User: A phenylalanine sits in a loop, between a serine and a lysine, at this site on 50S ribosomal protein L25 from Buchnera aphidicola. The binder is a nanobody.

Target: MFVIHAEKRLQCGTNYSKRLRRVKNRIPIIVYGFKKSHICLSLDHDTIFNIYKKPKFHSNTITLVVSNEKYLVFLKSIQMHSFKLKILHIDFLYKP

Starting nanobody: EVQLVESGGGLVQAGGSLRLSCVASGITISGRVMAWYRQPPGNERDWVATILSGSTDYADSVKGRFTVSRDNAKNTLYLQMNSLEPEDTATYYCWDFKSRIWGQGTLVTVSS

The predicted pose of the binder on its target:
């Protein structure tokens, strides 16, 4: 069972995402699907970099904790940098 | 259809060497982020090594002993394992982060 703390983002755009990665060392993420409104969050890069290697991260339900709210999700896709061992973006799907 | 087929496992004495192969089909491995994992008997799968275009990363337990590489012409990922220890006994799997597909694995047994 993975419990991951996330922060809300005000903007979901590409330019904001580049700054978030560069300045704050955070991974921009988006949660969508199953007829629910999408949400844009961010995760601490170093925290995720320690767990993305675990096989269960890729297959199991993940709990995203945002302040006092919890979202049950599973991993849809993960985008890695082509030259650096760095995570660029993560998509999650809502669990039905 | 993406398939990954591992081979090269077998029985080897401690201190020995083996080279594992992972032949990919349905994808071109050049430029992809790929990895080796292993599952010791009775345990969960653990990460071993990651390779991408410009760098590699290794689990602490295998650094200096294992080398991941690829041959783009053969569409094959390799794991060179040297100075093998009994704790390296496991089924070894290759992994593609984009497709998130496992192979069937190849068993490595290291006897003391």
């Amino acid at each position: 069972m993975f419990v991951i703390h996330a922060e809300k983002r005000l903007q979901c755009g590409t330019n904001y995402s580049k700054r978030l990665r560069r300045v704050k060392n955070r991974i921009p993420i988006i949660v969508y699907g199953f007829k629910k409104s999408h949400i844009c969050l961010s995760l601490d890069h170093d925290t995720i970099f320690n767990i993305y290697k675990k096989p269960k991260f890729h297959s199991n339900t993940i709990t995203l904790v945002v302040s006092n709210e919890k979202y049950l999700v599973f991993l849809k896709s993960i985008q890695m940098h082509s030259f650096k061992l760095k995570i660029l973006h993560i998509d999650f799907l809502y669990k039905p | 259809e993406v398939q990954l087929v591992e081979s090269g496992g077998g029985l080897v004495q401690a201190g020995g060497s083996l080279r594992l192969s992972c032949v990919a089909s349905g994808i071109t491995i050049s430029g992809r982020v790929m990895a080796w994992y292993r599952q010791p008997p009775g345990n969960e799968r653990d990460w071993v090594a990651t390779i991408l275009s410009g760098s590699t990363d290794y689990a602490d337990s295998v650094k200096g002993r294992f080398t991941v590489s690829r041959d783009n012409a053969k569409n094959t990922l390799y794991l060179q394992m040297n100075s093998l220890e009994p704790e390296d006994t496991a089924t070894y799997y290759c992994w593609d982060f984009k497709s998130r597909i496992w192979g069937q694995g190849t068993l490595v047994t290291v006897s003391s």

How are mutations judged?

Model: Structures and binding effects alike are computed from a model of the interface, not measured. Each variant is built on and compared with the current lead, initially the starting nanobody. Numbering is sequential along each chain, not by an antibody scheme.

User: Evaluate the effect of L52E with R100H on affinity for the target.

Model: Predicted affinity falls sharply. In the lead, CDR2 residue L52 lies against the target's S82, F83, K84 and L85, while R100 in CDR3 hydrogen-bonds to the backbone of target H58, L75 and K76. The variant has no reliable pose, so its contacts are unknown, and either mutation could be responsible.

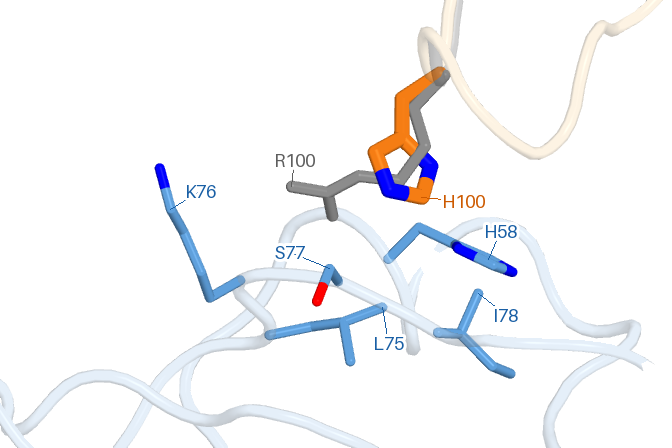
R100H overlaid on the earlier design's pose near target H58, L75 and K76, with the old side chain gray, the new one orange and target residues blue. Dashes in these pictures mark polar contacts in a single prediction; a bond that most other predictions lack is treated as absent in the text.

User: Does the R100L variant gain or lose affinity?

Model: It is predicted to lose affinity, and its placement is uncertain. The binder's R100 also rests against target H58 and L75. Leucine might preserve some of that nonpolar contact, but its side chain cannot donate hydrogen bonds, which probably explains the loss.

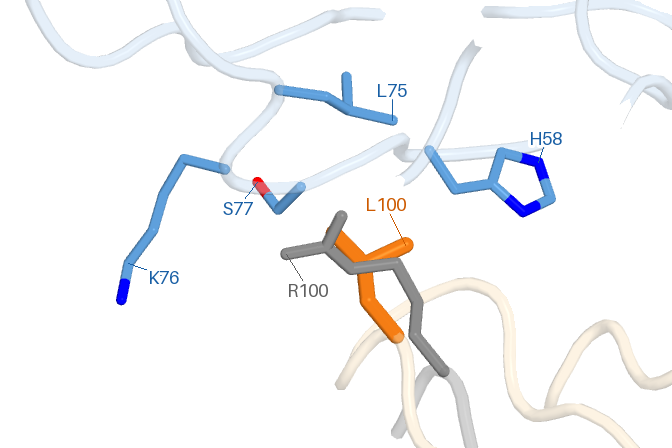
R100L beside target H58, L75 and K76.

User: Can you tell me whether S53Y with R100W improves or worsens binding?

Model: It greatly worsens predicted binding, leaving no dependable pose. The binder's S53, in CDR2, makes a backbone-to-backbone hydrogen bond with target S82 and touches F83. Tyrosine adds bulk there, while tryptophan at 100 has only one side-chain donor against arginine's several. The two effects cannot be separated.

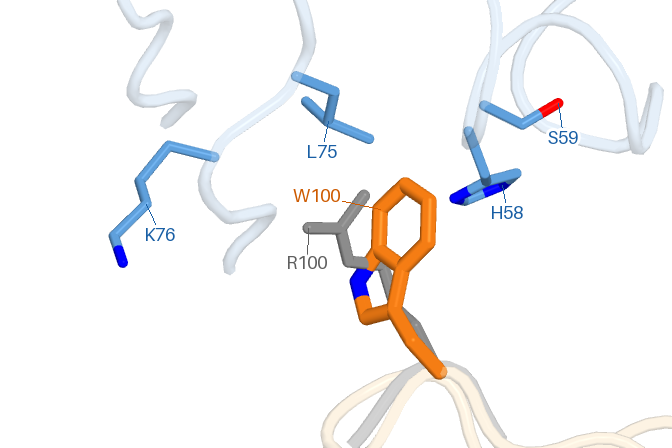
R100W overlaid on the earlier design's pose near target H58, L75 and K76.

User: Explain what R100S does to binding.

Model: It severely impairs predicted binding, and the model cannot place the nanobody with confidence. This single mutation shows how much depends on binder position 100. Serine can hydrogen-bond, but is probably too short to reach the target backbone groups that arginine bridges.

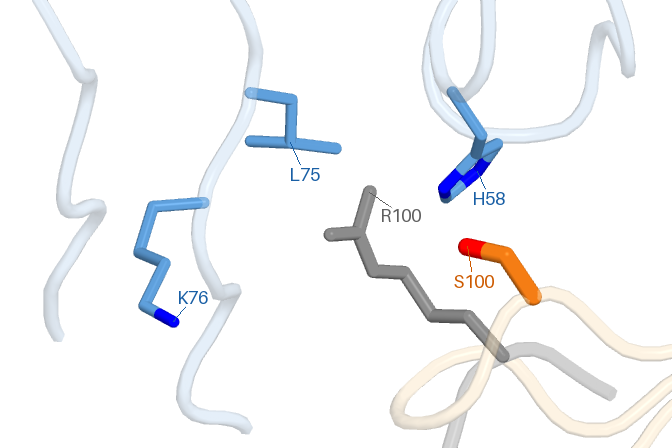
R100S beside target H58, L75 and K76.

User: Might the T50G, R100G variant be expected to bind more poorly?

Model: Yes, much poorer binding is expected, with no trustworthy pose. The binder's T50, in CDR2, only grazes target Y52, so removing the arginine side chain is the likelier cause. Two glycines could also make the binder more flexible.

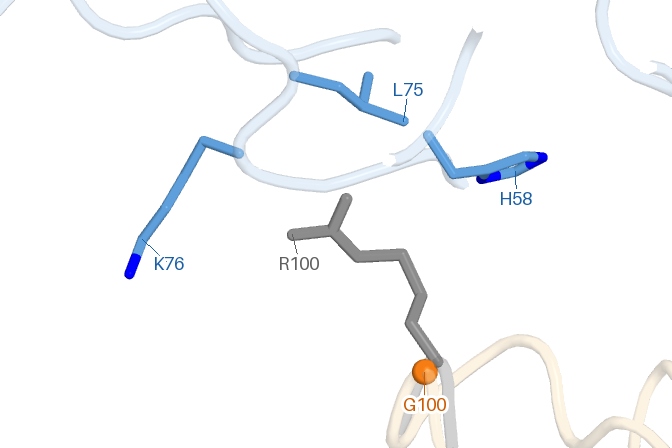
R100G overlaid on the earlier design's pose near target H58, L75 and K76.

User: Evaluate the effect of F97D with R100Y.

Model: Computed affinity drops steeply, and the pose is unresolved. The binder's F97, in CDR3, nestles against the rings of target Y52 and H58. Aspartate swaps that aromatic surface for a charge that is costly to bury, while tyrosine at 100 lacks arginine's array of donors. Both may contribute.

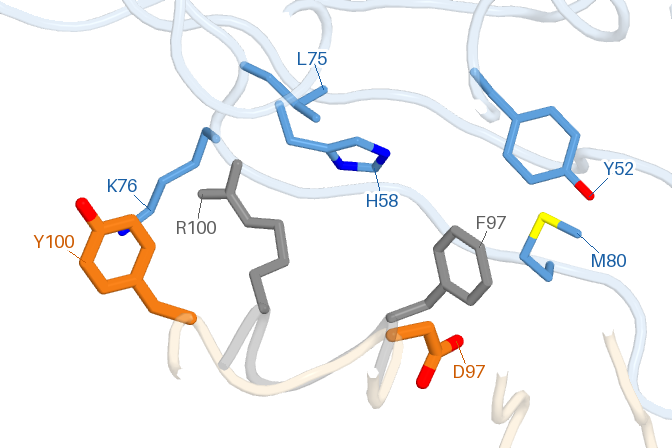
F97D and R100Y overlaid on the earlier design's pose near target Y52, H58, L75 and K76.

User: Does the variant with V33P and L52K gain or lose affinity?

Model: It loses a great deal in the prediction, and no convincing pose emerges. The binder's V33, in CDR1, touches target M80. Proline might distort the backbone there, while lysine at binder position 52 would bring a positive charge near target K84. Neither is tested alone.

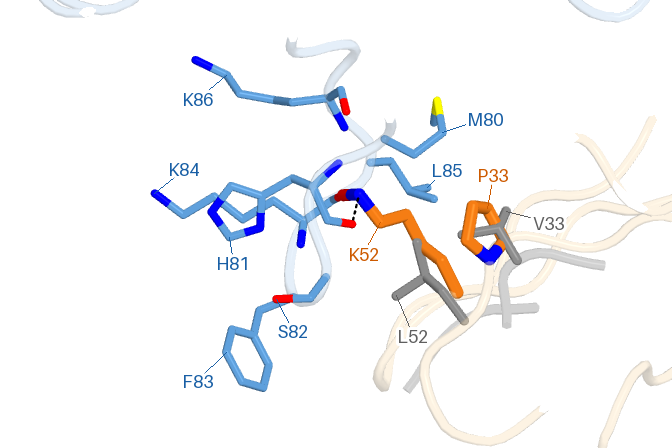
V33P and L52K near target M80, F83, K84 and L85.

User: Does G54P with R100Q improve or worsen binding?

Model: It worsens modelled binding considerably, with no settled pose. The binder's G54, in CDR2, just brushes target S82 and F83, and proline would restrict the loop's shape. Glutamine at 100 offers donors but is shorter than arginine and uncharged, so it may fail to bridge the same backbone groups.

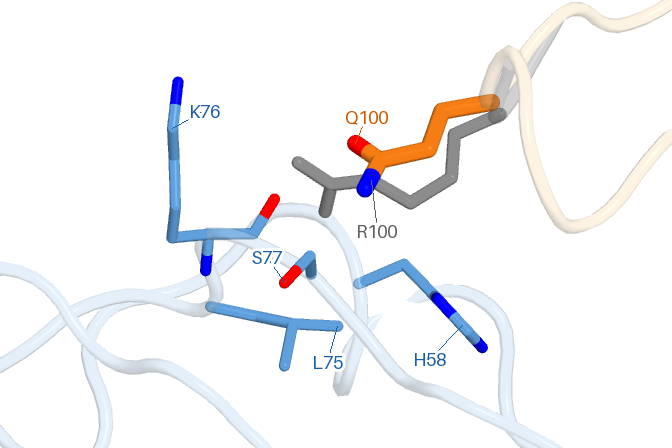
R100Q overlaid on the earlier design's pose near target H58, L75 and K76.

User: Explain what D57S with R100T does to binding.

Model: It strongly impairs predicted binding, and the pose is again in doubt. The binder's D57, in CDR2, forms a salt bridge with target K53 and touches L85. Serine removes that charge, and threonine at 100 has little reach, so two polar anchors are probably lost together.

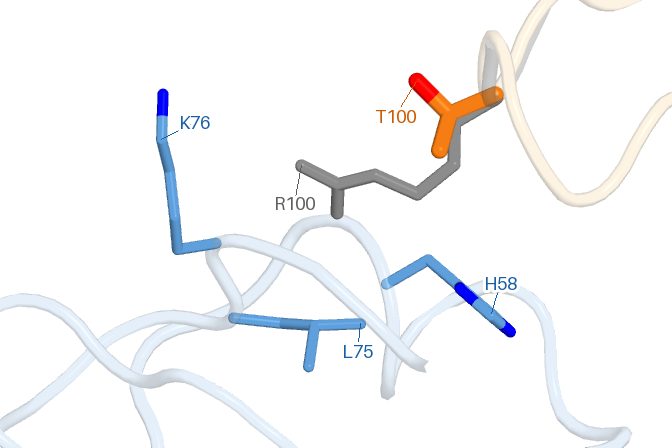
R100T overlaid on the earlier design's pose near target H58, L75 and K76.

User: Might the L52W, R100G variant bind more poorly?

Model: Yes, it is expected to bind far more poorly, and it cannot be positioned reliably. Tryptophan offers a large ring to the target loop around F83, but losing the binder's R100 could explain the result by itself. This says little about aromatics at binder position 52.

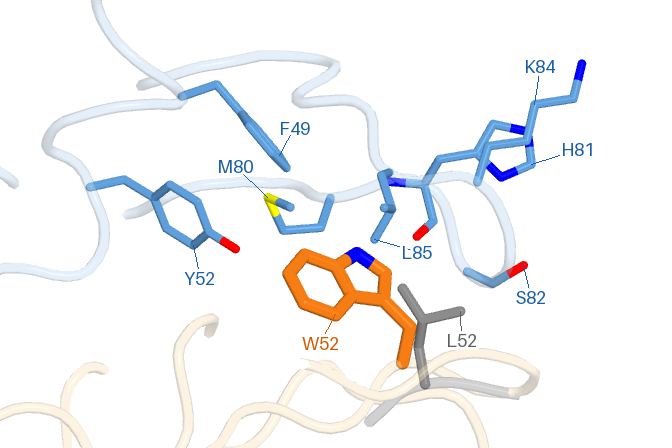
L52W near target M80, H81, S82, K84 and L85.

User: Evaluate the effect of S55R.

Model: There is no discernible effect on predicted affinity. The binder's S55, in CDR2, only skims target F83 and L85. Arginine lies more fully against both but forms no hydrogen bond or salt bridge, and the extra contact may be offset by the cost of ordering a flexible side chain. The starting nanobody remains the current lead.

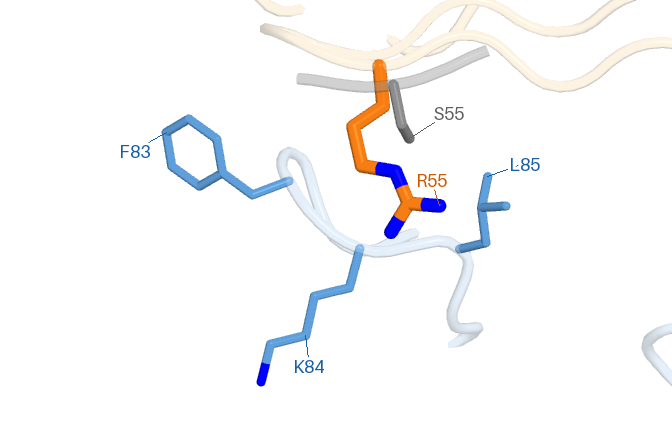
S55R beside target F83, K84 and L85.

User: Does the variant with V33F and T56Y gain or lose affinity?

Model: It gains substantially in the prediction and becomes the current lead. Where the binder's V33 touches only target M80, F33 reaches both M80 and Y52, and a ring suits such methionine and aromatic neighbors. Binder position 56, in CDR2, hardly meets target L85 before or after, so F33 is the likelier contributor, though it is not isolated.

CDR2 also shifts. Binder T50 gains a hydrogen bond to target Y52, binder L52 trades F83 for M80, and binder D57 leaves L85. Binder S53 replaces its backbone-to-backbone bond with a different hydrogen bond to the backbone of target S82.

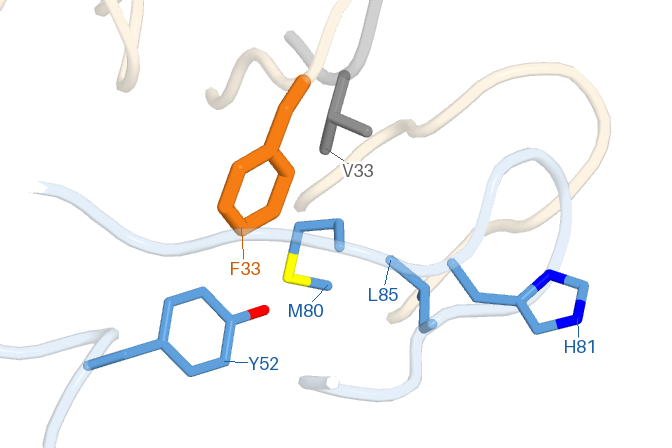
V33F beside target Y52, M80 and L85.

User: Can you tell me whether F33V with L52I improves or worsens binding?

Model: It worsens predicted binding markedly. Valine at binder position 33 keeps target M80 but loses Y52. The binder's I52 meets target S82, F83 and L85, whereas L52 meets M80 and L85. Binder D57 regains L85, but binder S53 loses its bond to S82 and its contact with F83. This fits a role for the F33 ring, although isoleucine may share the blame.

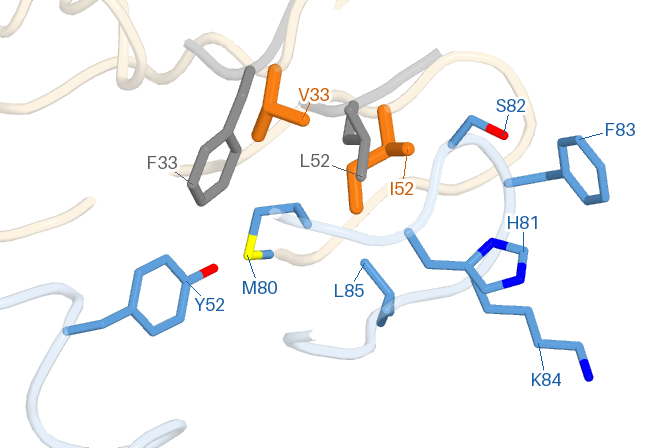
F33V and L52I near target Y52, M80, F83 and L85.

User: Explain what L52I with D57Q does to binding.

Model: It impairs predicted binding. The binder's I52 keeps leucine's contacts with target M80 and L85, though binder S53 slips off F83. Binder Q57 rests against target F49 and L85 but gives up the salt bridge to K53. That lost charge pair is a plausible cause, but isoleucine's branching may matter too.

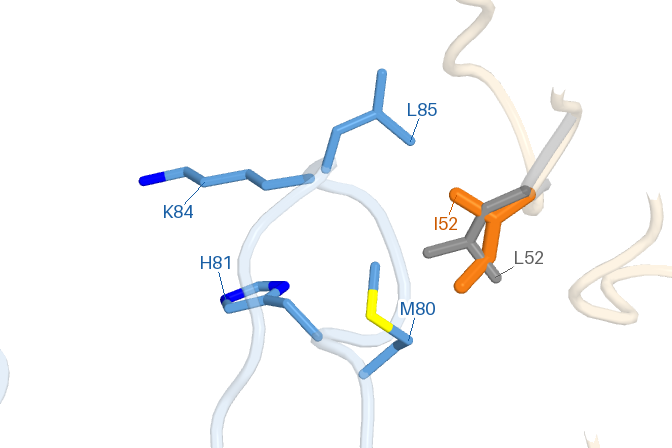
L52I beside target M80, H81, K84 and L85.

User: Might the L52Y, S55D variant be expected to bind more poorly?

Model: No, it should bind better according to the model, and it becomes the current lead. The binder's new Y52 keeps target M80 and L85, adds H81, F83 and K84, and hydrogen-bonds to the H81 backbone. A ring with a polar tip seems suited to this mix of nonpolar side chains and accessible backbone.

The binder's D55 hydrogen-bonds to the backbone of target L85, where S55 bonds to that of F83, and still touches L85. Binder F33 and T50 also gain contact with L85, while binder S53 moves its hydrogen bond from S82 to the F83 backbone. The credit belongs to the pair.

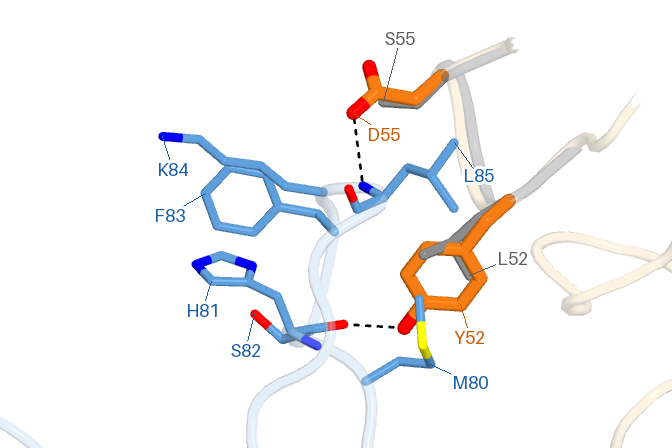
L52Y and S55D near target M80, H81, F83, K84 and L85.

User: Evaluate the effect of S53H.

Model: Predicted affinity increases, making this the current lead. The binder's S53 hydrogen-bonds to the backbone of target F83, whereas H53 bonds to that of S82, and both touch F83. One bond replaces another, so the contacts do not fully explain the gain. The imidazole ring may simply fit better against the phenylalanine.

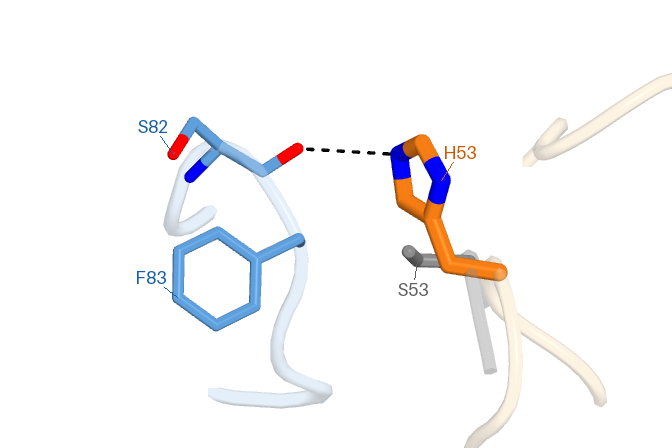
S53H beside target S82 and F83.

User: Does the variant with Y56L and R100S gain or lose affinity?

Model: It loses heavily in the prediction and has no credible pose. The binder's Y56 scarcely reaches target L85, while R100 still bonds to the backbone of target H58, L75 and K76. Since R100S alone is damaging in the starting nanobody, it is the likely cause here, despite the changes to CDR1 and CDR2.

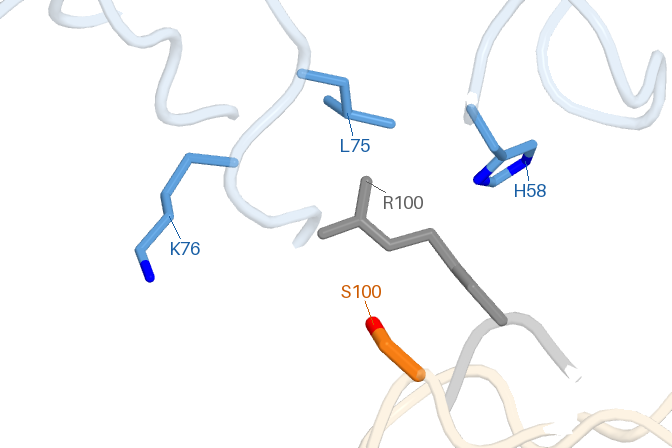
R100S near target H58, L75 and K76.

User: Which design is best overall?

Model: The one carrying V33F, L52Y, S53H, S55D and T56Y. It is predicted to bind far better than the start, with a confidently modelled interface.

Final nanobody: EVQLVESGGGLVQAGGSLRLSCVASGITISGRFMAWYRQPPGNERDWVATIYHGDYDYADSVKGRFTVSRDNAKNTLYLQMNSLEPEDTATYYCWDFKSRIWGQGTLVTVSS

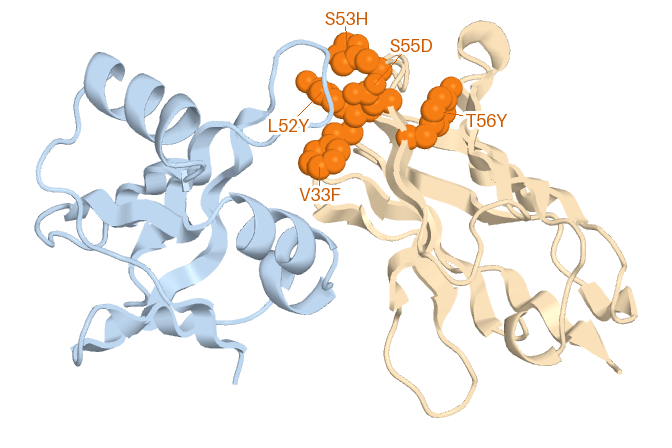
The whole final complex, with the target pale blue, the binder pale orange and side chains that differ from the start as orange spheres.

User: What does this target want from a binder?

Model: The predictions favor arginine at binder position 100, long enough to donate hydrogen bonds to the backbone of target H58, L75 and K76. They favor an aromatic at binder 33 against target Y52, M80 and L85. Along the target's H81 to L85 loop, they favor tyrosine at binder 52, histidine at 53 and aspartate at 55, each combining side-chain contact with a hydrogen bond to the backbone. Of these three, only histidine is tested alone, and tyrosine at binder 56 has no clear role.

The modelled interface also keeps binder D57 paired with target K53, and binder W95 and F97 against target H58. In the framework, which no variant alters, Y37, W47 and W102 cover target K53 and P55, and E44 pairs with target K56.

The clearest thing to avoid is replacing R100. With less certainty, because these mutations come in pairs, the predictions disfavor valine or proline at binder 33, a charged residue or isoleucine at 52, aspartate at 97 and removing the negative charge at 57.